The target is the C-terminal domain of a Spo0A-type sporulation initiation factor from Lachnospiraceae. Its site combines an exposed loop, carrying aromatic and charged side chains, with neighbouring helices.

Target: MYDVRHVLRKAGLRSTYSGYNYLASAVALVLKDQEFYMKNVTSNLYRVVGEQYGVSNMCVEAAIRTMINSYWNQNSNKILSPLLGYPVFDKPTASEFISMLADYIQDHSSR

Starting 89-residue minibinder: MDPEEIVRRQEPSDAFVARQFKKALEAGELDDEDFEAYVKALAELFRRYAGNPEYLRALFEVYASKLREHGRDEKVELLRRDLAEFFLR

Backbone model:
């Protein structure tokens, strides 16, 4: 099971969140070249996503952060802890969330 | 460079797991079941970095030092035992 959008739905993210498409694109890019995109998230990752959607890198980051805040306020550790397999006590940052989703997909697509 | 700096500079997801582990220790809520859950998560992380023993030693020391700081030295040996396969190569 290797579809980025499938994993986002499994994690409890909804396509109605304003940053959903940005997050899906960001995770897909990281899966293609994790070192390049995670080395400088603002200049590399969010910029490239922003170019795909005609918006600034700051707009991409803000939308993803807003979505994570909404996700956390509604779901907190009820979905994220079971998905990750360990207790979760506070919300991830945008880069942490993107990185952990990419790791999850890689770990579960090769099994 | 110290272990925490090495881990912090590599991957945000690795930093996130370490932060959750620290919070569990600070809250006094790291029972045996939760400890085993973190060990399983660490094994997955270690497997991803099997070709980088310097990073793996840094990861281990981040968790071991947190256990020592909270008086849980007995769990450091359990952690070393459960992750031993990644240090034998």

The target loop spans G85 to P92, followed by a helix bearing E96, S99, M100, D103 and D107. The binder faces them mainly with helices 2 and 3. All structures and binding changes here are computed, and none is confirmed by measurement. Each mutant changes the binder and is compared with the best design so far.

Problem: What does P12D/Y38F/E44R/L45Q do across helices 2 and 3?

Solution: It is predicted to be harmless. Binder D12 loses proline's contact with target S99, and F38 lacks the hydroxyl to bond with the target P87 backbone. R44 gains a salt bridge to target D107 as binder R48 loses one. Gains and losses may cancel, and the starting design stays.

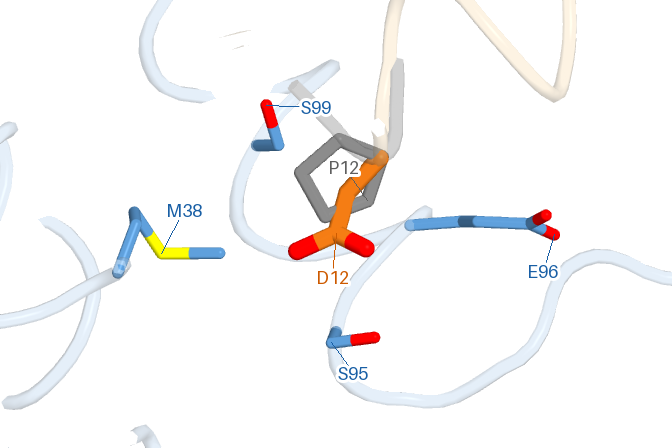
P12D beside target M38, S95, E96 and S99, with the old side chain gray, the new orange and the target blue. Each close-up shows one of several predicted models, with close polar atoms joined by dashes; the text follows the consensus of the predictions, so the two can differ.

Problem: How does P12Q/F16I/Q20L/E44I, mostly in helix 2, fare?

Solution: Computed binding goes down sharply, with no reliable pose. Binder F16 normally lies against target Y86, V88, P92, E96 and M100, while Q20 hydrogen-bonds to the target loop. Losing either could hurt, but the swaps cannot be separated.

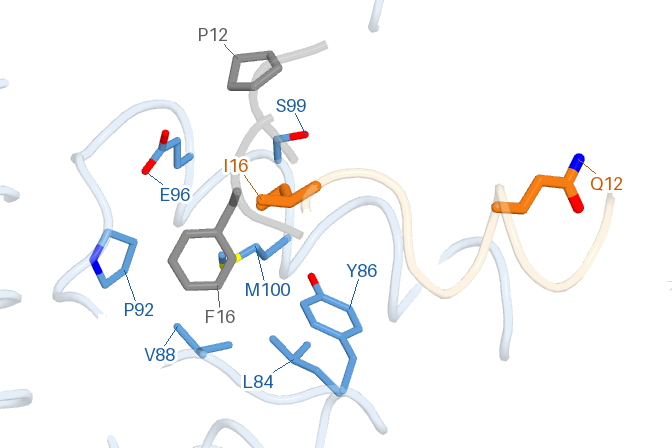
F16I and P12Q with target Y86, V88, P92, E96 and M100.

Problem: What follows from V17L in helix 2?

Solution: It is a better predicted binder and is carried forward. Like valine, leucine rests against target Y86, and binder F16 now also reaches target L84. The longer nonpolar side chain probably fills this patch more snugly.

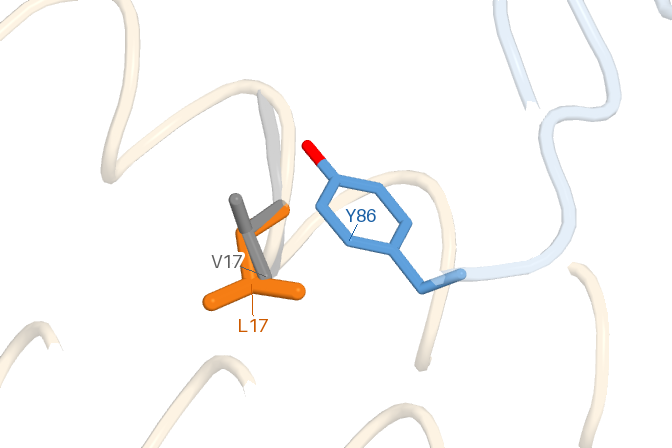
V17L beside target Y86.

Problem: With L17 in place, how does R19Q/E29Q/Y38F/R48I compare?

Solution: It scores far below, and its placement is uncertain. The swaps remove the charges behind binder R19's salt bridges to target D90 and E96, and R48's to target D103 and D107. That plausibly matters on so acidic a surface.

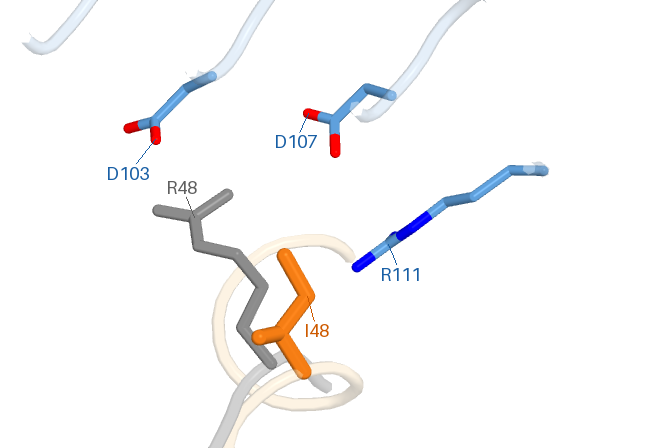
R48I overlaid on the earlier pose, near target D103, D107 and R111.

Problem: What about E11K/R19M/Q20P/Y38W?

Solution: It is predicted to be very harmful, with no dependable binding arrangement. Methionine cannot form binder R19's salt bridges, and proline cannot supply Q20's hydrogen bonds and may distort helix 2. No single swap can be blamed.

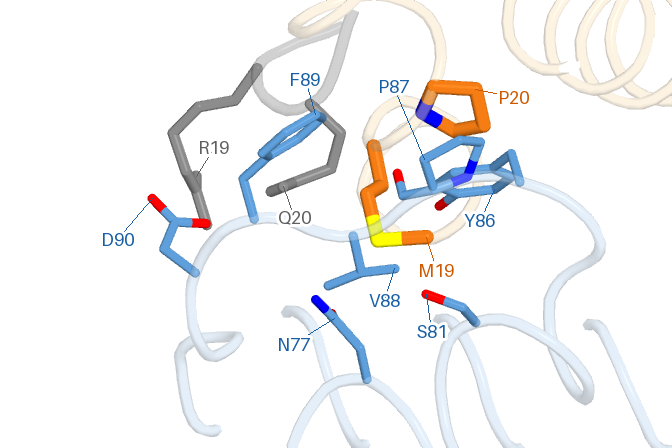
Q20P and R19M overlaid on the earlier pose, near target Y86 through D90.

Problem: How does F16V/Q20H/K23L/D34V affect binding?

Solution: A much weaker binder is expected, and no convincing pose emerges. Valine has far less surface than binder F16, leucine cannot keep K23's salt bridge to target D90, and histidine may not match Q20's bonding geometry. Any could contribute.

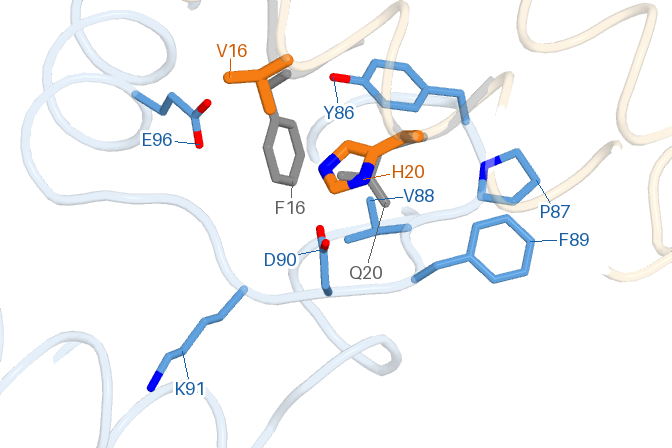
F16V and Q20H overlaid on the earlier pose, near target Y86, V88, F89 and D90.

Problem: Where does P12I/D34E/Y38H/E44F land?

Solution: It scores far below the best design so far. Binder I12 loses target M38 and S99, while H38 loses its packing and hydrogen bond with target P87. F44 touches target D107, but binder R48's salt bridge there disappears. These scattered losses probably add up.

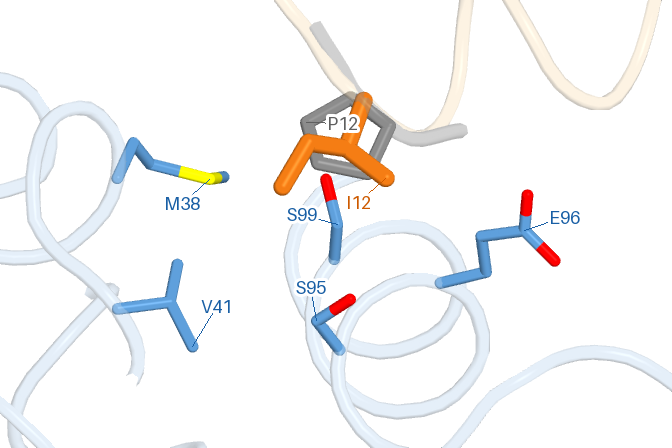
P12I with target M38, S95, E96 and S99.

Problem: What does E44Q alone do in helix 3?

Solution: Computed binding is essentially unchanged, so the swap is not kept. Binder E44 has no consistent contact in this design, and glutamine only grazes target D107. This charge seems to matter little.

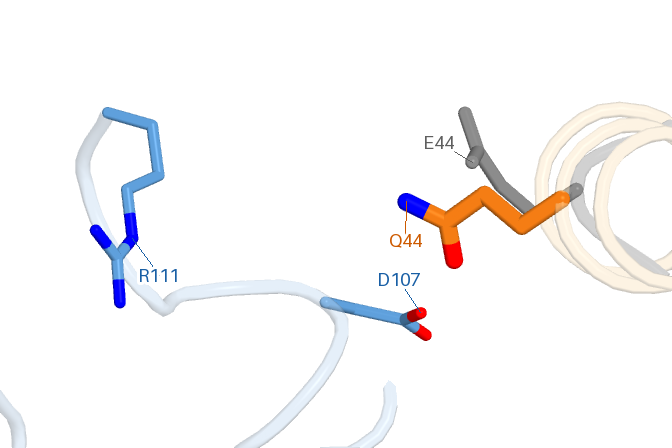
E44Q near target D107 and R111.

Problem: And Q20D alone, in helix 2?

Solution: It is a far poorer predicted binder. Glutamine lies against target Y86 and V88 and hydrogen-bonds to D90 and the backbone of F89 and D90. Aspartate is shorter, cannot donate those bonds and probably repels target D90. The binder adopts another pose, with D20 meeting target S18 and T66.

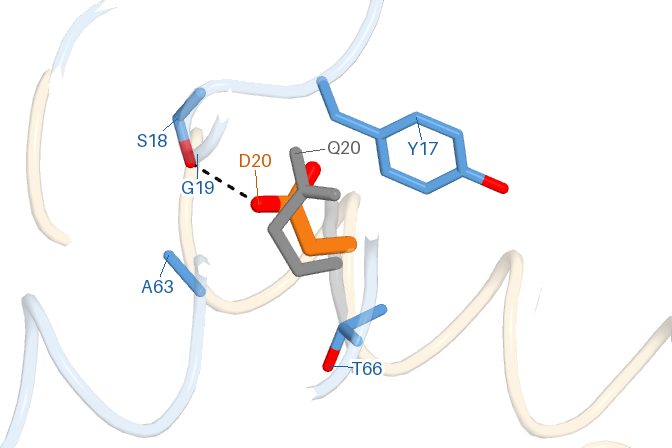
Q20D near target S18 and T66, with the old binder overlaid on the new pose.

Problem: How does E11K/Q20M/K23R/R48M compare?

Solution: Computed binding drops steeply, and the pose is unresolved. K23R preserves a positive charge, but the methionines can replace neither binder Q20's hydrogen bonds nor R48's salt bridges, a likely source of the loss.

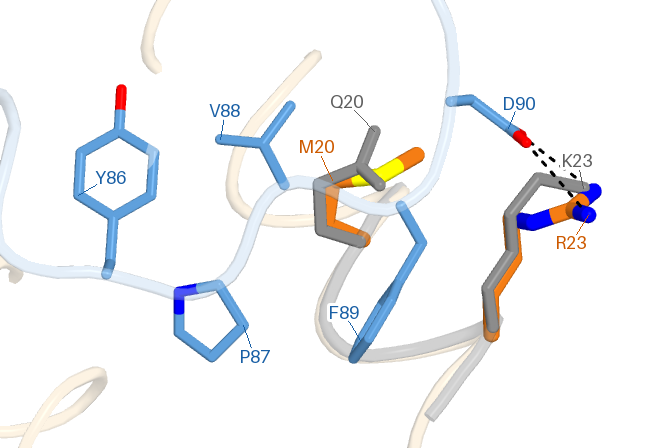
Q20M and K23R with target Y86 through D90.

Problem: What comes of D34A/A37G/Y49H/H70Y in helices 3 and 4?

Solution: It is expected to be a stronger binder and becomes the best design so far. Binder A34 still touches target P87, G37 only brushes target G85 and Y86, and positions 49 and 70 make no steady target contact. Binder E29 gains target F89, while F16 loses target L84. Smaller side chains may let the target loop settle differently, but no swap is tested alone.

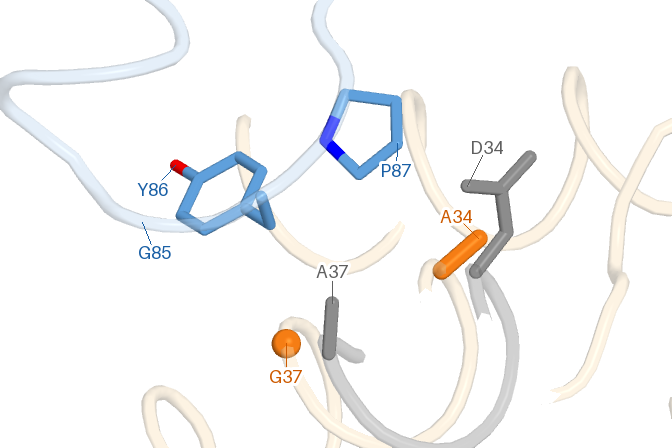
A37G and D34A beside target G85, Y86 and P87.

Problem: Building on that design, what does H49N do in helix 3?

Solution: It is predicted to be harmless, and H49 stays. Neither side chain steadily touches the target, which fits the lack of change.

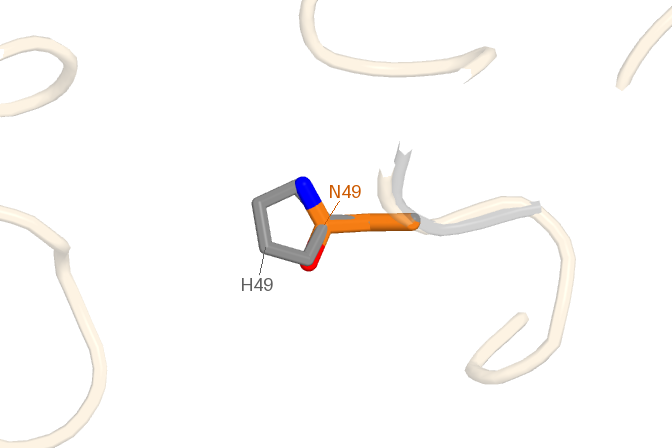
H49N, with no target residue close enough to draw.

Problem: What about Y63F in helix 4?

Solution: Computed binding goes down. Neither residue has a lasting target contact, so the interface does not explain this. The hydroxyl may support the binder's own fold.

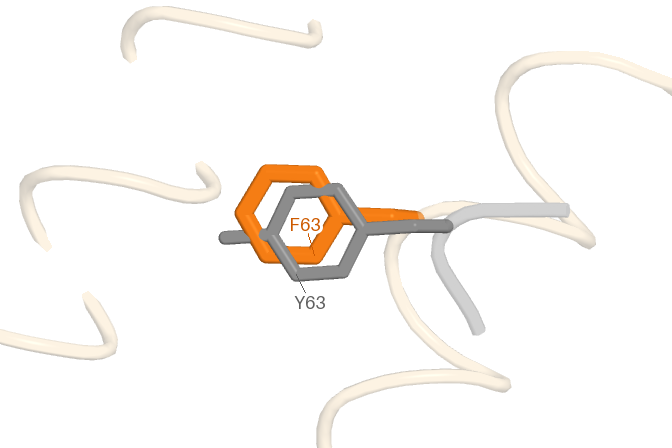
Y63F, with no target residue within drawing range.

Problem: How does L78A in helix 5 fare?

Solution: It scores about level and is not adopted. Both leucine and alanine lie away from the interface, and the smaller side chain appears tolerated.

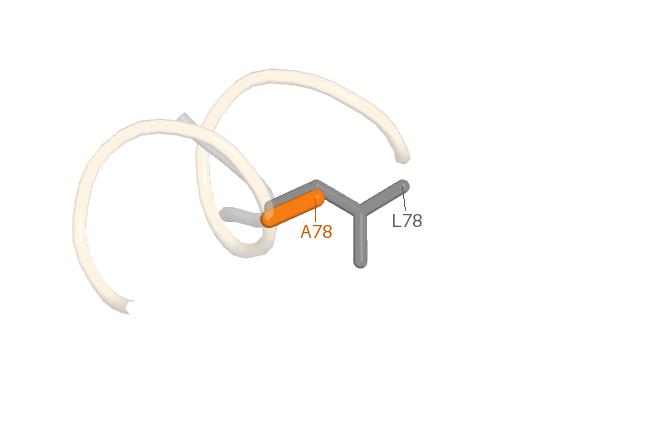
L78A, with no target residue near enough to show.

Problem: What is the effect of S13A/L17M/Y38R/E44V?

Solution: It is predicted to be strongly harmful. Binder A13 keeps its backbone bond to target S99 but loses serine's side-chain bonds to S99 and D103. M17 still meets target Y86, whereas R38 loses that ring and the bond to target P87. V44 gives up the salt bridge E44 makes in this design with target R111. The blame may be shared.

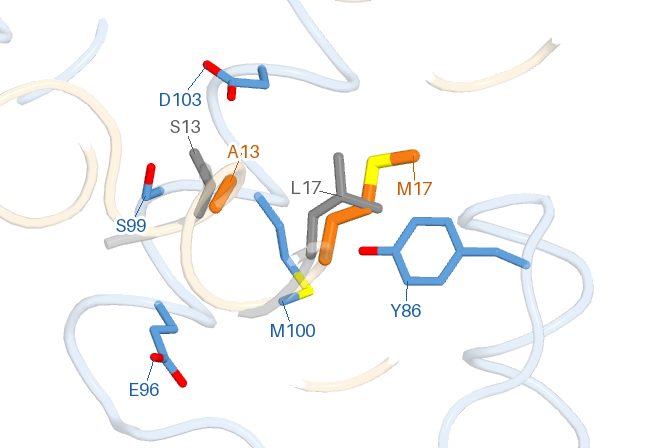
S13A and L17M with target Y86, S99, M100 and D103.

Problem: What does A15V do in helix 2?

Solution: Computed binding holds steady, so alanine stays. Valine just reaches target E96, which alanine does not, and binder R19 adds packing against target D90. These additions seem too marginal to matter.

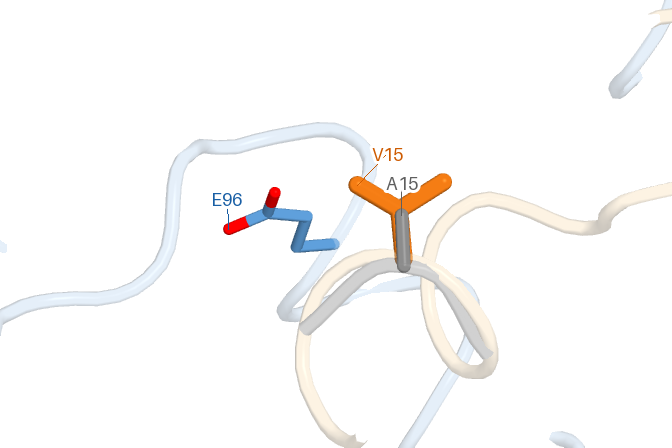
A15V near target E96.

Problem: How does E29L, in a binder loop, compare?

Solution: It scores about the same and is not kept. Both side chains lean on target F89, suggesting that this contact needs carbon surface more than charge.

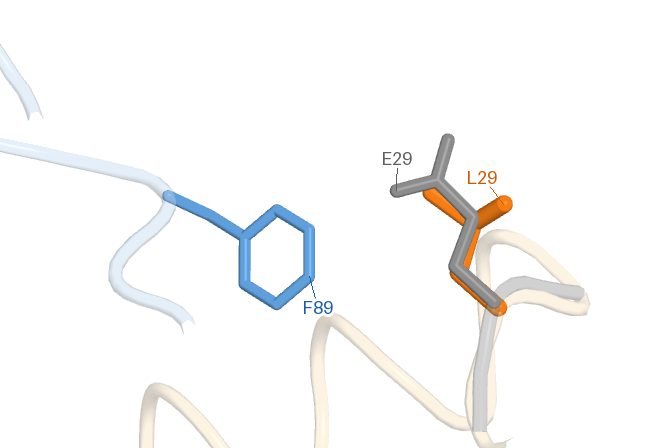
E29L beside target F89.

Problem: What happens with Q20K in helix 2?

Solution: A far weaker binder is expected, with no trustworthy pose. Lysine could in principle pair with target D90, but probably cannot reproduce the amide's hydrogen bonds to the loop. Opposite charge alone appears insufficient.

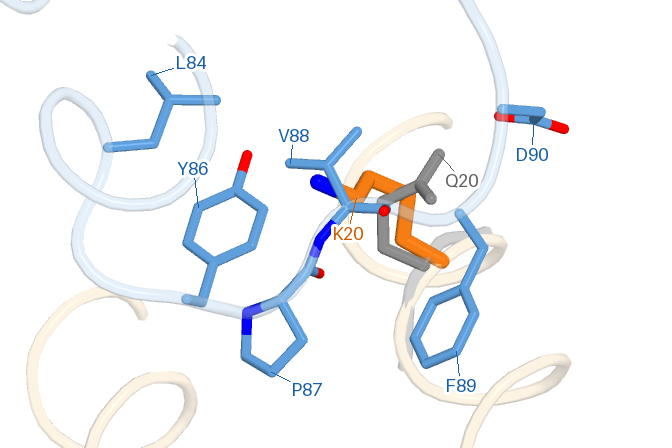
Q20K overlaid on the earlier pose, near target Y86 through D90.

The best design overall carries V17L/D34A/A37G/Y49H/H70Y. It is a far better predicted binder than the start, with a confidently modelled interface.

Final sequence: MDPEEIVRRQEPSDAFLARQFKKALEAGELDDEAFEGYVKALAELFRRHAGNPEYLRALFEVYASKLREYGRDEKVELLRRDLAEFFLR

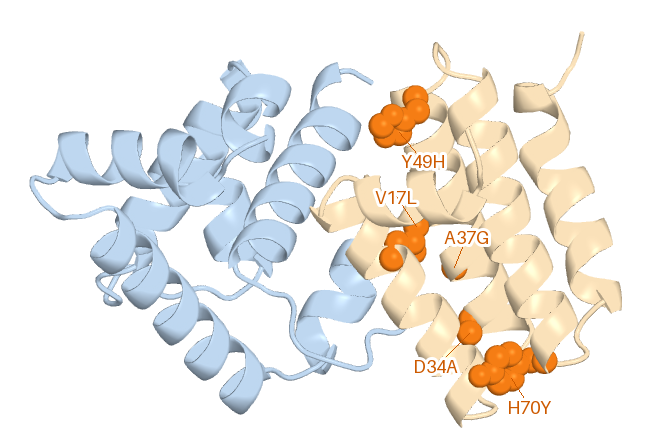
The final complex, target pale blue and binder pale orange, with side chains that differ from the start as orange spheres.

The predictions favor a binder that covers the target's Y86–F89 stretch with nonpolar surface and hydrogen-bonds to the loop backbone. Glutamine at binder position 20 has the clearest support: every mutant replacing it fares far worse, including two single swaps. Leucine is preferred to valine at 17, against target Y86.

Evidence from combined swaps is less direct. It favors keeping the binder's aromatic F16 and Y38 against the loop, compact P12 and hydrogen-bonding S13 against the target helix, and positive R19, K23 and R48 opposite target D90, E96, D103 and D107. Small residues at binder positions 34 and 37 suit the loop, though their benefit is not isolated.

Binder positions 15, 29, 44, 49 and 78 tolerate the single swaps tried. The predictions argue against putting either charge at 20, stripping several polar contacts at once, or removing the Y63 hydroxyl, even though it lies outside the interface.